# Fitting a Helical Minibinder to an AbiEi Antitoxin Domain Protein

A surface that mixes nonpolar and charged side chains poses a double problem: a binder must cover the former without stranding the latter away from water or a partner. The mostly helical site considered here belongs to an AbiEi antitoxin C-terminal domain-containing protein from Mycobacteriaceae.

Target sequence: MPTRLRGTDLRYVVVDHVYRHGPQAIPEIIEELGHLGFTVSGDSSKTISDALRWEVRRGRLRRLRRGCYGPAEMPRTTAQRIYRRAMTLRAEADVAMGRTDERFWHTLGGYL

Starting 68-residue minibinder: QNLSPKERVAAAEYLGALEQGRLVSKTLIRKGTGAFKKYAFAYLKELVEKAPQFPDLVKETKEFLAEQ

Folding the sequences together gives this model.
Amino acid sequence: MPTRLRGTDLRYVVVDHVYRHGPQAIPEIIEELGHLGFTVSGDSSKTISDALRWEVRRGRLRRLRRGCYGPAEMPRTTAQRIYRRAMTLRAEADVAMGRTDERFWHTLGGYL
Amino acid sequence: QNLSPKERVAAAEYLGALEQGRLVSKTLIRKGTGAFKKYAFAYLKELVEKAPQFPDLVKETKEFLAEQ
Repeated sequence: MPTRLRGTDLRYVVVDHVYRHGPQAIPEIIEELGHLGFTVSGDSSKTISDALRWEVRRGRLRRLRRGCYGPAEMPRTTAQRIYRRAMTLRAEADVAMGRTDERFWHTLGGYL
Repeated sequence: QNLSPKERVAAAEYLGALEQGRLVSKTLIRKGTGAFKKYAFAYLKELVEKAPQFPDLVKETKEFLAEQ
């Protein structure tokens, strides 16, 4: 079952996504949020665009061109807080999507 | 310490996979989802035993296990 993102959680997952991938257009962000198991309230393009612009005002992202955003500079403590929250939300989405079957655990055990 | 760029990328991917497993495991245990709860505990215990090179990860995992 998809996990709805809003407010600060949406902004953090979106910022984290941009920092993982570098420059991202809004359609790429929408697609990846869906792949991760997230949904967004209302019009996805508008809601995600608003979140991106908010984070540009906060200096965490920079707008490269219309509809395309990239990493800016963040204090390390801010970056750690965003990363840790986004990782938690991604894990919760994986569980909610039922991505924790026997194959999943076998794959993780292989890392150990 | 004297890791090549390729070795640093591999180490980062390994750490990311361990973090994913840890956070998924915590989520399953907290939500009480019985079907996979035993796998989640087994994973966390094995992580503590086999990943001493990541002391912060191991510490957080031990603390979580102690709370259960």

Each variant edits the working design, meaning the best binder so far, and is compared with it. All structures and outcomes are computed predictions, untested by experiment.

## Beside target Met87 and Thr100

The binder with Leu23Tyr is predicted to be far weaker than the working design. Leu23, on binder helix 1, rests against target Met87, whereas the variant has no reliable bound arrangement. A long, rigid phenol may not fit the space that leucine occupies.

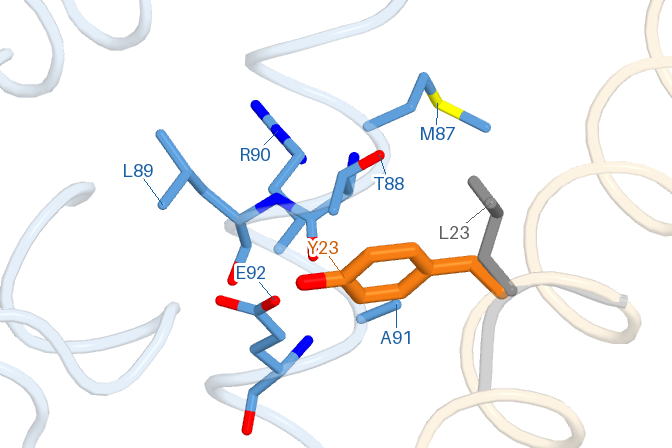
Leu23Tyr laid onto the earlier design's pose near target Met87, Thr88 and Ala91, with the old side chain gray, the new one orange and target residues blue. Throughout, dashed lines are the polar contacts of just the one model drawn; only those that persist from model to model count as bonds in the text.

The prediction for Phe36Tyr is a loss. Either ring on binder helix 2 only grazes target Thr100, so the contacts do not explain the cost of the added hydroxyl.

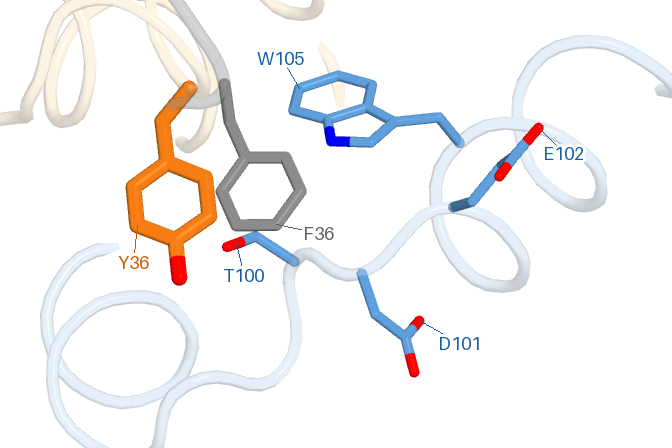
Phe36Tyr near target Thr100, Asp101, Glu102 and Trp105.

Glu19Ala is likely a large setback. This helix 1 glutamate makes only marginal contact with target Met87, yet the alanine variant cannot be placed with confidence. So slight a contact does not account for the result, and the starting sequence remains the working design.

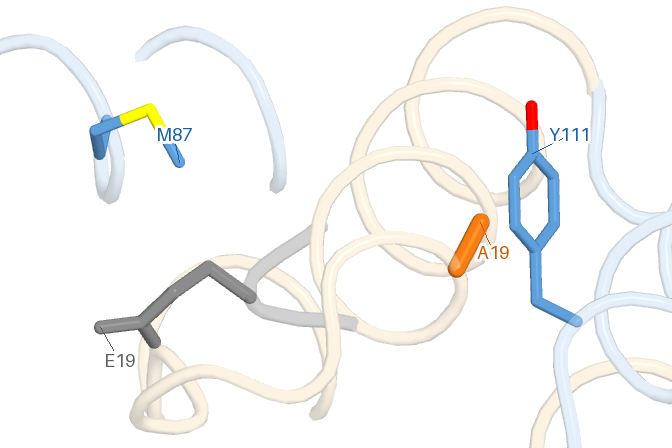
Glu19Ala laid onto the earlier design's pose, with target Met87 and Tyr111.

## Around target Trp105 and Val95

With Tyr43Val, predicted binding is much weaker. The tyrosine reaches from binder helix 2 across target Trp105, Leu108 and Leu112, while valine yields no dependable complex. A short, branched side chain probably cannot span this nonpolar patch.

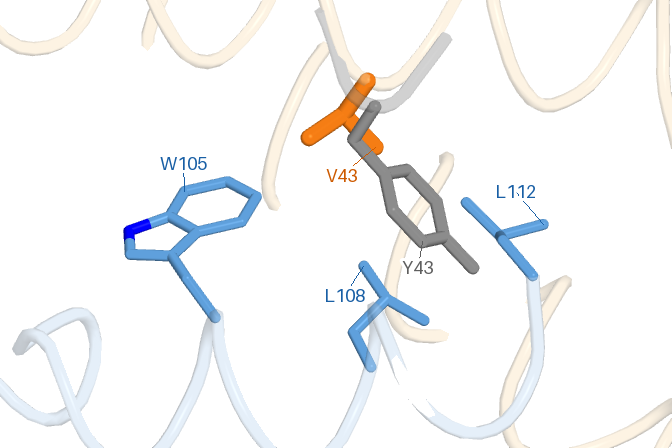
Tyr43Val opposite target Trp105, Leu108 and Leu112.

The computed result for Tyr39Lys is a gain. The tyrosine on binder helix 2 lies against target Trp105. Lysine keeps that contact and adds a salt bridge to target Glu102, although binder Val24 loses its own contact with the tryptophan. Lysine appears to suit both neighbors, offering a hydrocarbon stem to the ring and a positive tip to the carboxylate. The edit enters the working design.

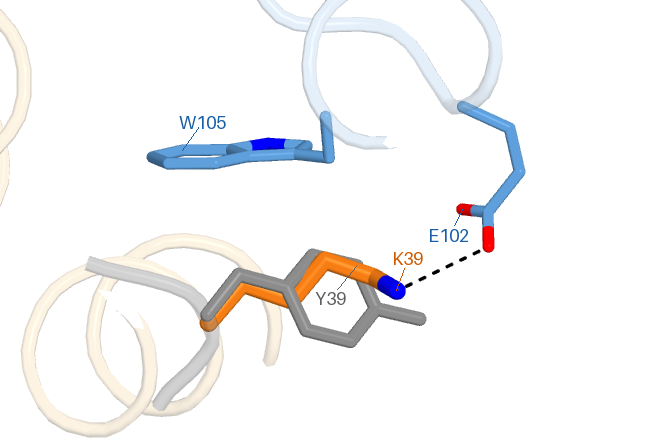
Tyr39Lys with target Glu102 and Trp105.

Thr27His is expected to be a setback. On binder helix 1, both threonine and histidine lean on target Glu92 and Val95. The larger imidazole may fit less comfortably, but the unchanged partners leave the cause open.

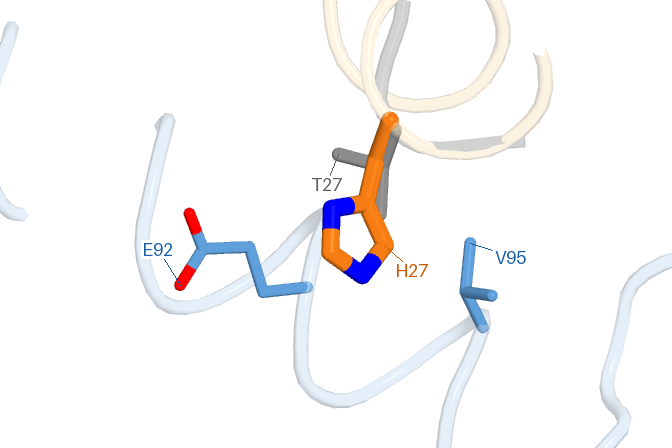
Thr27His beside target Glu92 and Val95.

The binder with Lys39Met is modelled as weaker than the working design. Methionine preserves the packing against target Trp105 but cannot form the salt bridge to target Glu102. Because both side chains are long and flexible, the comparison suggests that charge supplies lysine's advantage. Lysine stays.

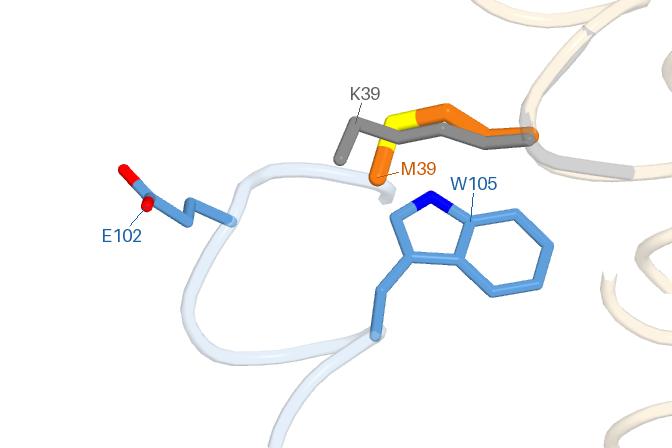
Lys39Met with target Glu102 and Trp105.

## The surface around target Ala91 and its flanks

For Gln20Phe, the prediction is a gain. Glutamine on binder helix 1 makes a hydrogen bond to target Asp94, which phenylalanine trades for packing against target Met87, Arg90, Ala91, Asp94 and Phe104. Elsewhere, binder Leu18 gains contact with target Tyr111, while binder Tyr14 loses its hydrogen bond to that residue's backbone. Burying a broad ring plausibly outweighs the lost polar bonds, since even charged neighbors offer carbon atoms to pack against. The edit is carried forward.

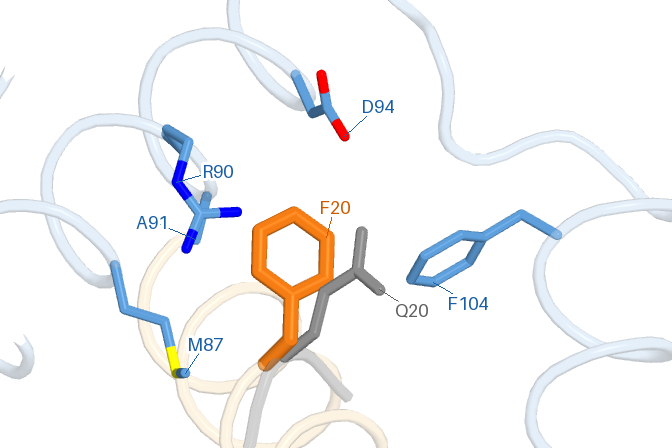
Gln20Phe among target Met87, Arg90, Ala91, Asp94 and Phe104.

Val24Leu is likely a severe setback. Valine on binder helix 1 sits against target Ala91 and Phe104, and leucine leaves the binding geometry uncertain. Both are nonpolar, so the extra length or different branching is the probable difficulty.

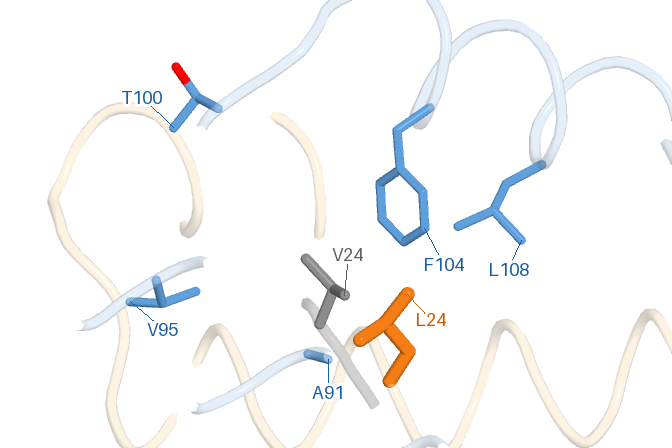
Val24Leu near target Ala91, Val95, Phe104 and Leu108.

Ser25Leu gives a far weaker predicted binder. The helix 1 serine just brushes target Trp105, and with leucine no convincing complex emerges. Light contact need not mean spare room, and the larger side chain may crowd its surroundings.

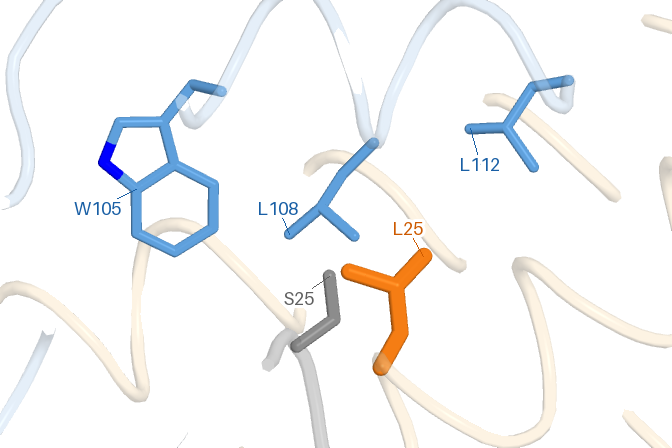
Ser25Leu near target Trp105, Leu108 and Leu112.

The computed outcome for Leu47Arg is a large loss. Leucine on binder helix 2 scarcely reaches target Leu112, yet the arginine variant has no well-defined placement. The direct contact explains little, though a bulky charged group might disturb the binder's own packing.

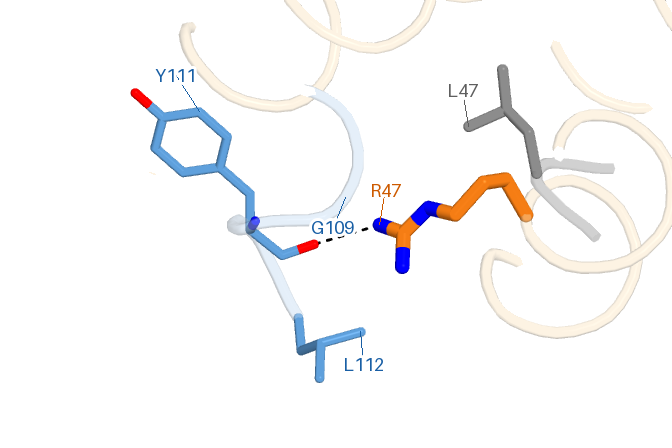
Leu47Arg near target Gly109, Tyr111 and Leu112.

Leu23Lys is expected to be a major setback. Binder Leu23 now lies against target Met87 and Thr88, and lysine, like tyrosine before it, gives no trustworthy fit. Together the two variants suggest a need for a compact, nonpolar side chain. The working design still carries only Gln20Phe/Tyr39Lys.

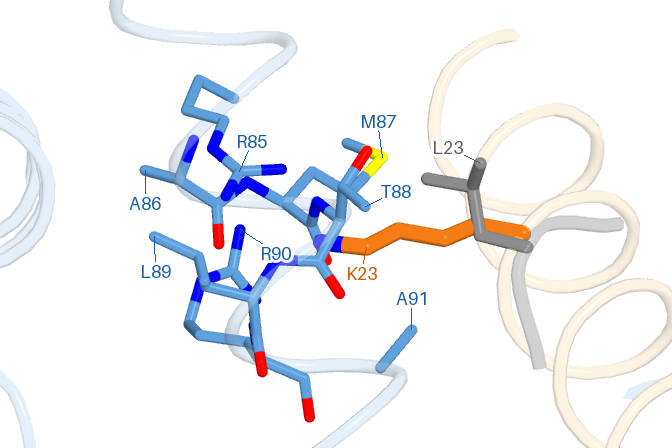
Leu23Lys laid onto the earlier design's pose, near target Met87, Thr88, Arg90 and Ala91.

## The target's C-terminal end and Arg84

The binder with Tyr14Gln is predicted to be stronger than the working design. The helix 1 tyrosine now only packs against target Tyr111. Glutamine retains that contact and restores the hydrogen bond to the target backbone there, perhaps because its flexible amide reaches more readily than a hydroxyl fixed on a ring. The working design takes up this edit.

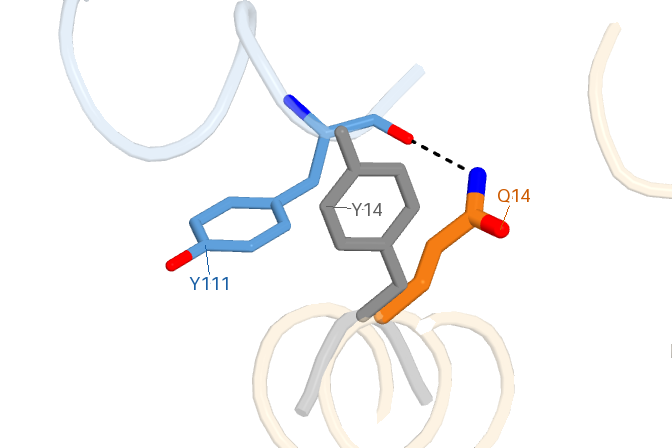
Tyr14Gln beside target Tyr111.

The prediction for Leu18Phe is a large loss. Both side chains reach from binder helix 1 to target Tyr111 and Leu112, but in the variant, neighboring binder Glu19 loses contact with target Met87. The wider ring may shift how the helix sits, although the contacts hardly explain so large a penalty.

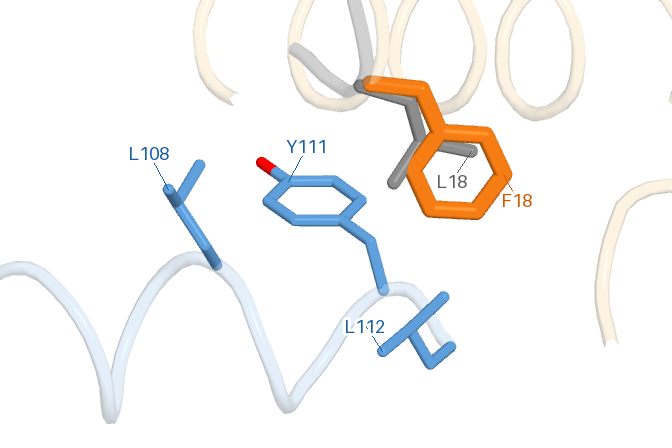
Leu18Phe with target Leu108, Tyr111 and Leu112.

Tyr43Phe is likely a wash. Phenylalanine covers target Trp105, Leu108 and Leu112 as tyrosine does, and binder Glu19 gains a hydrogen bond to target Tyr83. Set beside Tyr43Val, this suggests that the ring matters and the hydroxyl is dispensable. The working design keeps tyrosine.

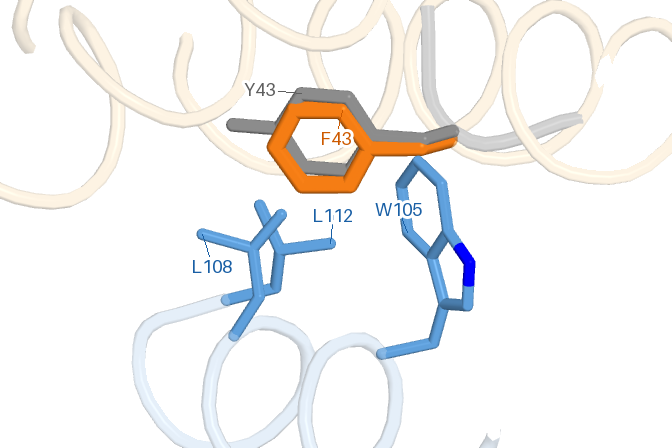
Tyr43Phe opposite target Trp105, Leu108 and Leu112.

With Arg22Tyr, modelled binding is comparable to that of the working design. Arginine on binder helix 1 places a positive charge close to target Arg84, whereas neutral tyrosine merely skims that residue. Meanwhile, binder Glu19 loses a salt bridge it now makes with target Arg84 and gains a hydrogen bond to target Tyr83. These changes may cancel, and arginine is retained.

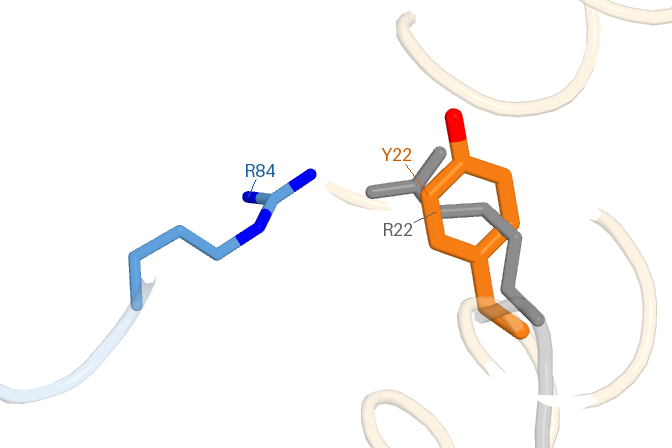
Arg22Tyr beside target Arg84.

The computed result for Leu18Met is a loss. Methionine keeps leucine's contact with target Leu112 but gives up target Tyr111, and binder Glu19 loses its salt bridge to target Arg84. Since phenylalanine also fares poorly, leucine's branched shape seems to matter beyond its nonpolar character.

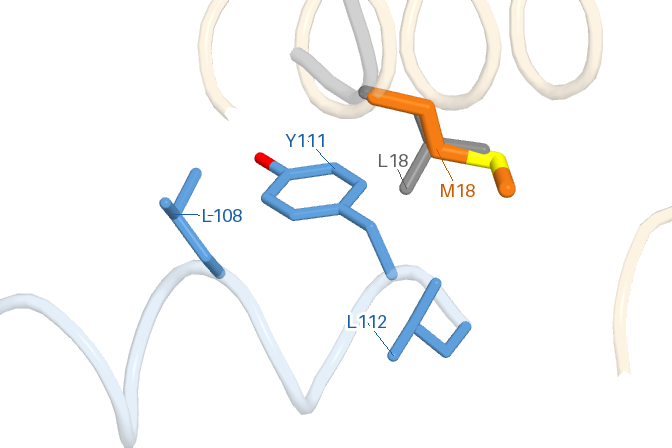
Leu18Met with target Leu108, Tyr111 and Leu112.

## The interface as a whole

The best design of the series carries Tyr14Gln/Gln20Phe/Tyr39Lys. It is predicted to be far better than the start, and its interface is modelled with confidence.

Final sequence: QNLSPKERVAAAEQLGALEFGRLVSKTLIRKGTGAFKKKAFAYLKELVEKAPQFPDLVKETKEFLAEQ

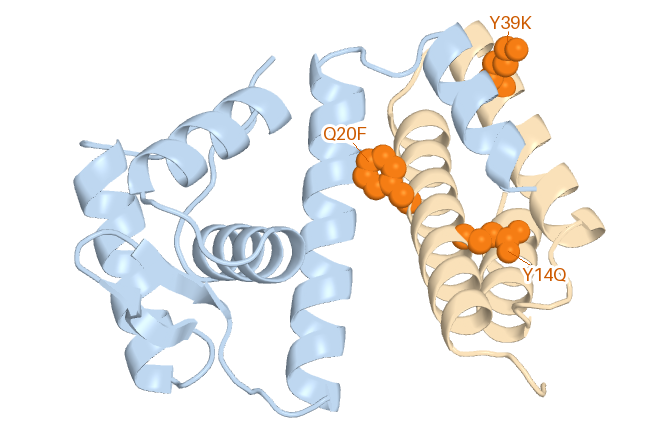
The final complex, with the target pale blue, the binder pale orange and the side chains that differ from the start as orange spheres.

The predictions favor a closely fitted nonpolar center. Binder position 20 benefits from an aromatic ring among target Met87, Ala91 and Phe104, and position 43 needs tyrosine or phenylalanine across target Trp105, Leu108 and Leu112. Among the residues tried, leucine is preferred at binder positions 18 and 23, and valine at 24. Binder Ala17, Leu28, Glu46 and Lys50 add packing, and binder Glu60 pairs with target Arg84, but no variant tests them.

Around this center, the predictions favor polar side chains that also pack: lysine at binder position 39 for target Glu102 and Trp105, glutamine at 14 for target Tyr111, and glutamate at 19 for target Arg84 and Met87. On the binder, they argue against added bulk at 18, 23, 24, 25, 27 and 36, methionine at 18 or 39, positive charge at 23 or 47, and shortened side chains at 19 or 43.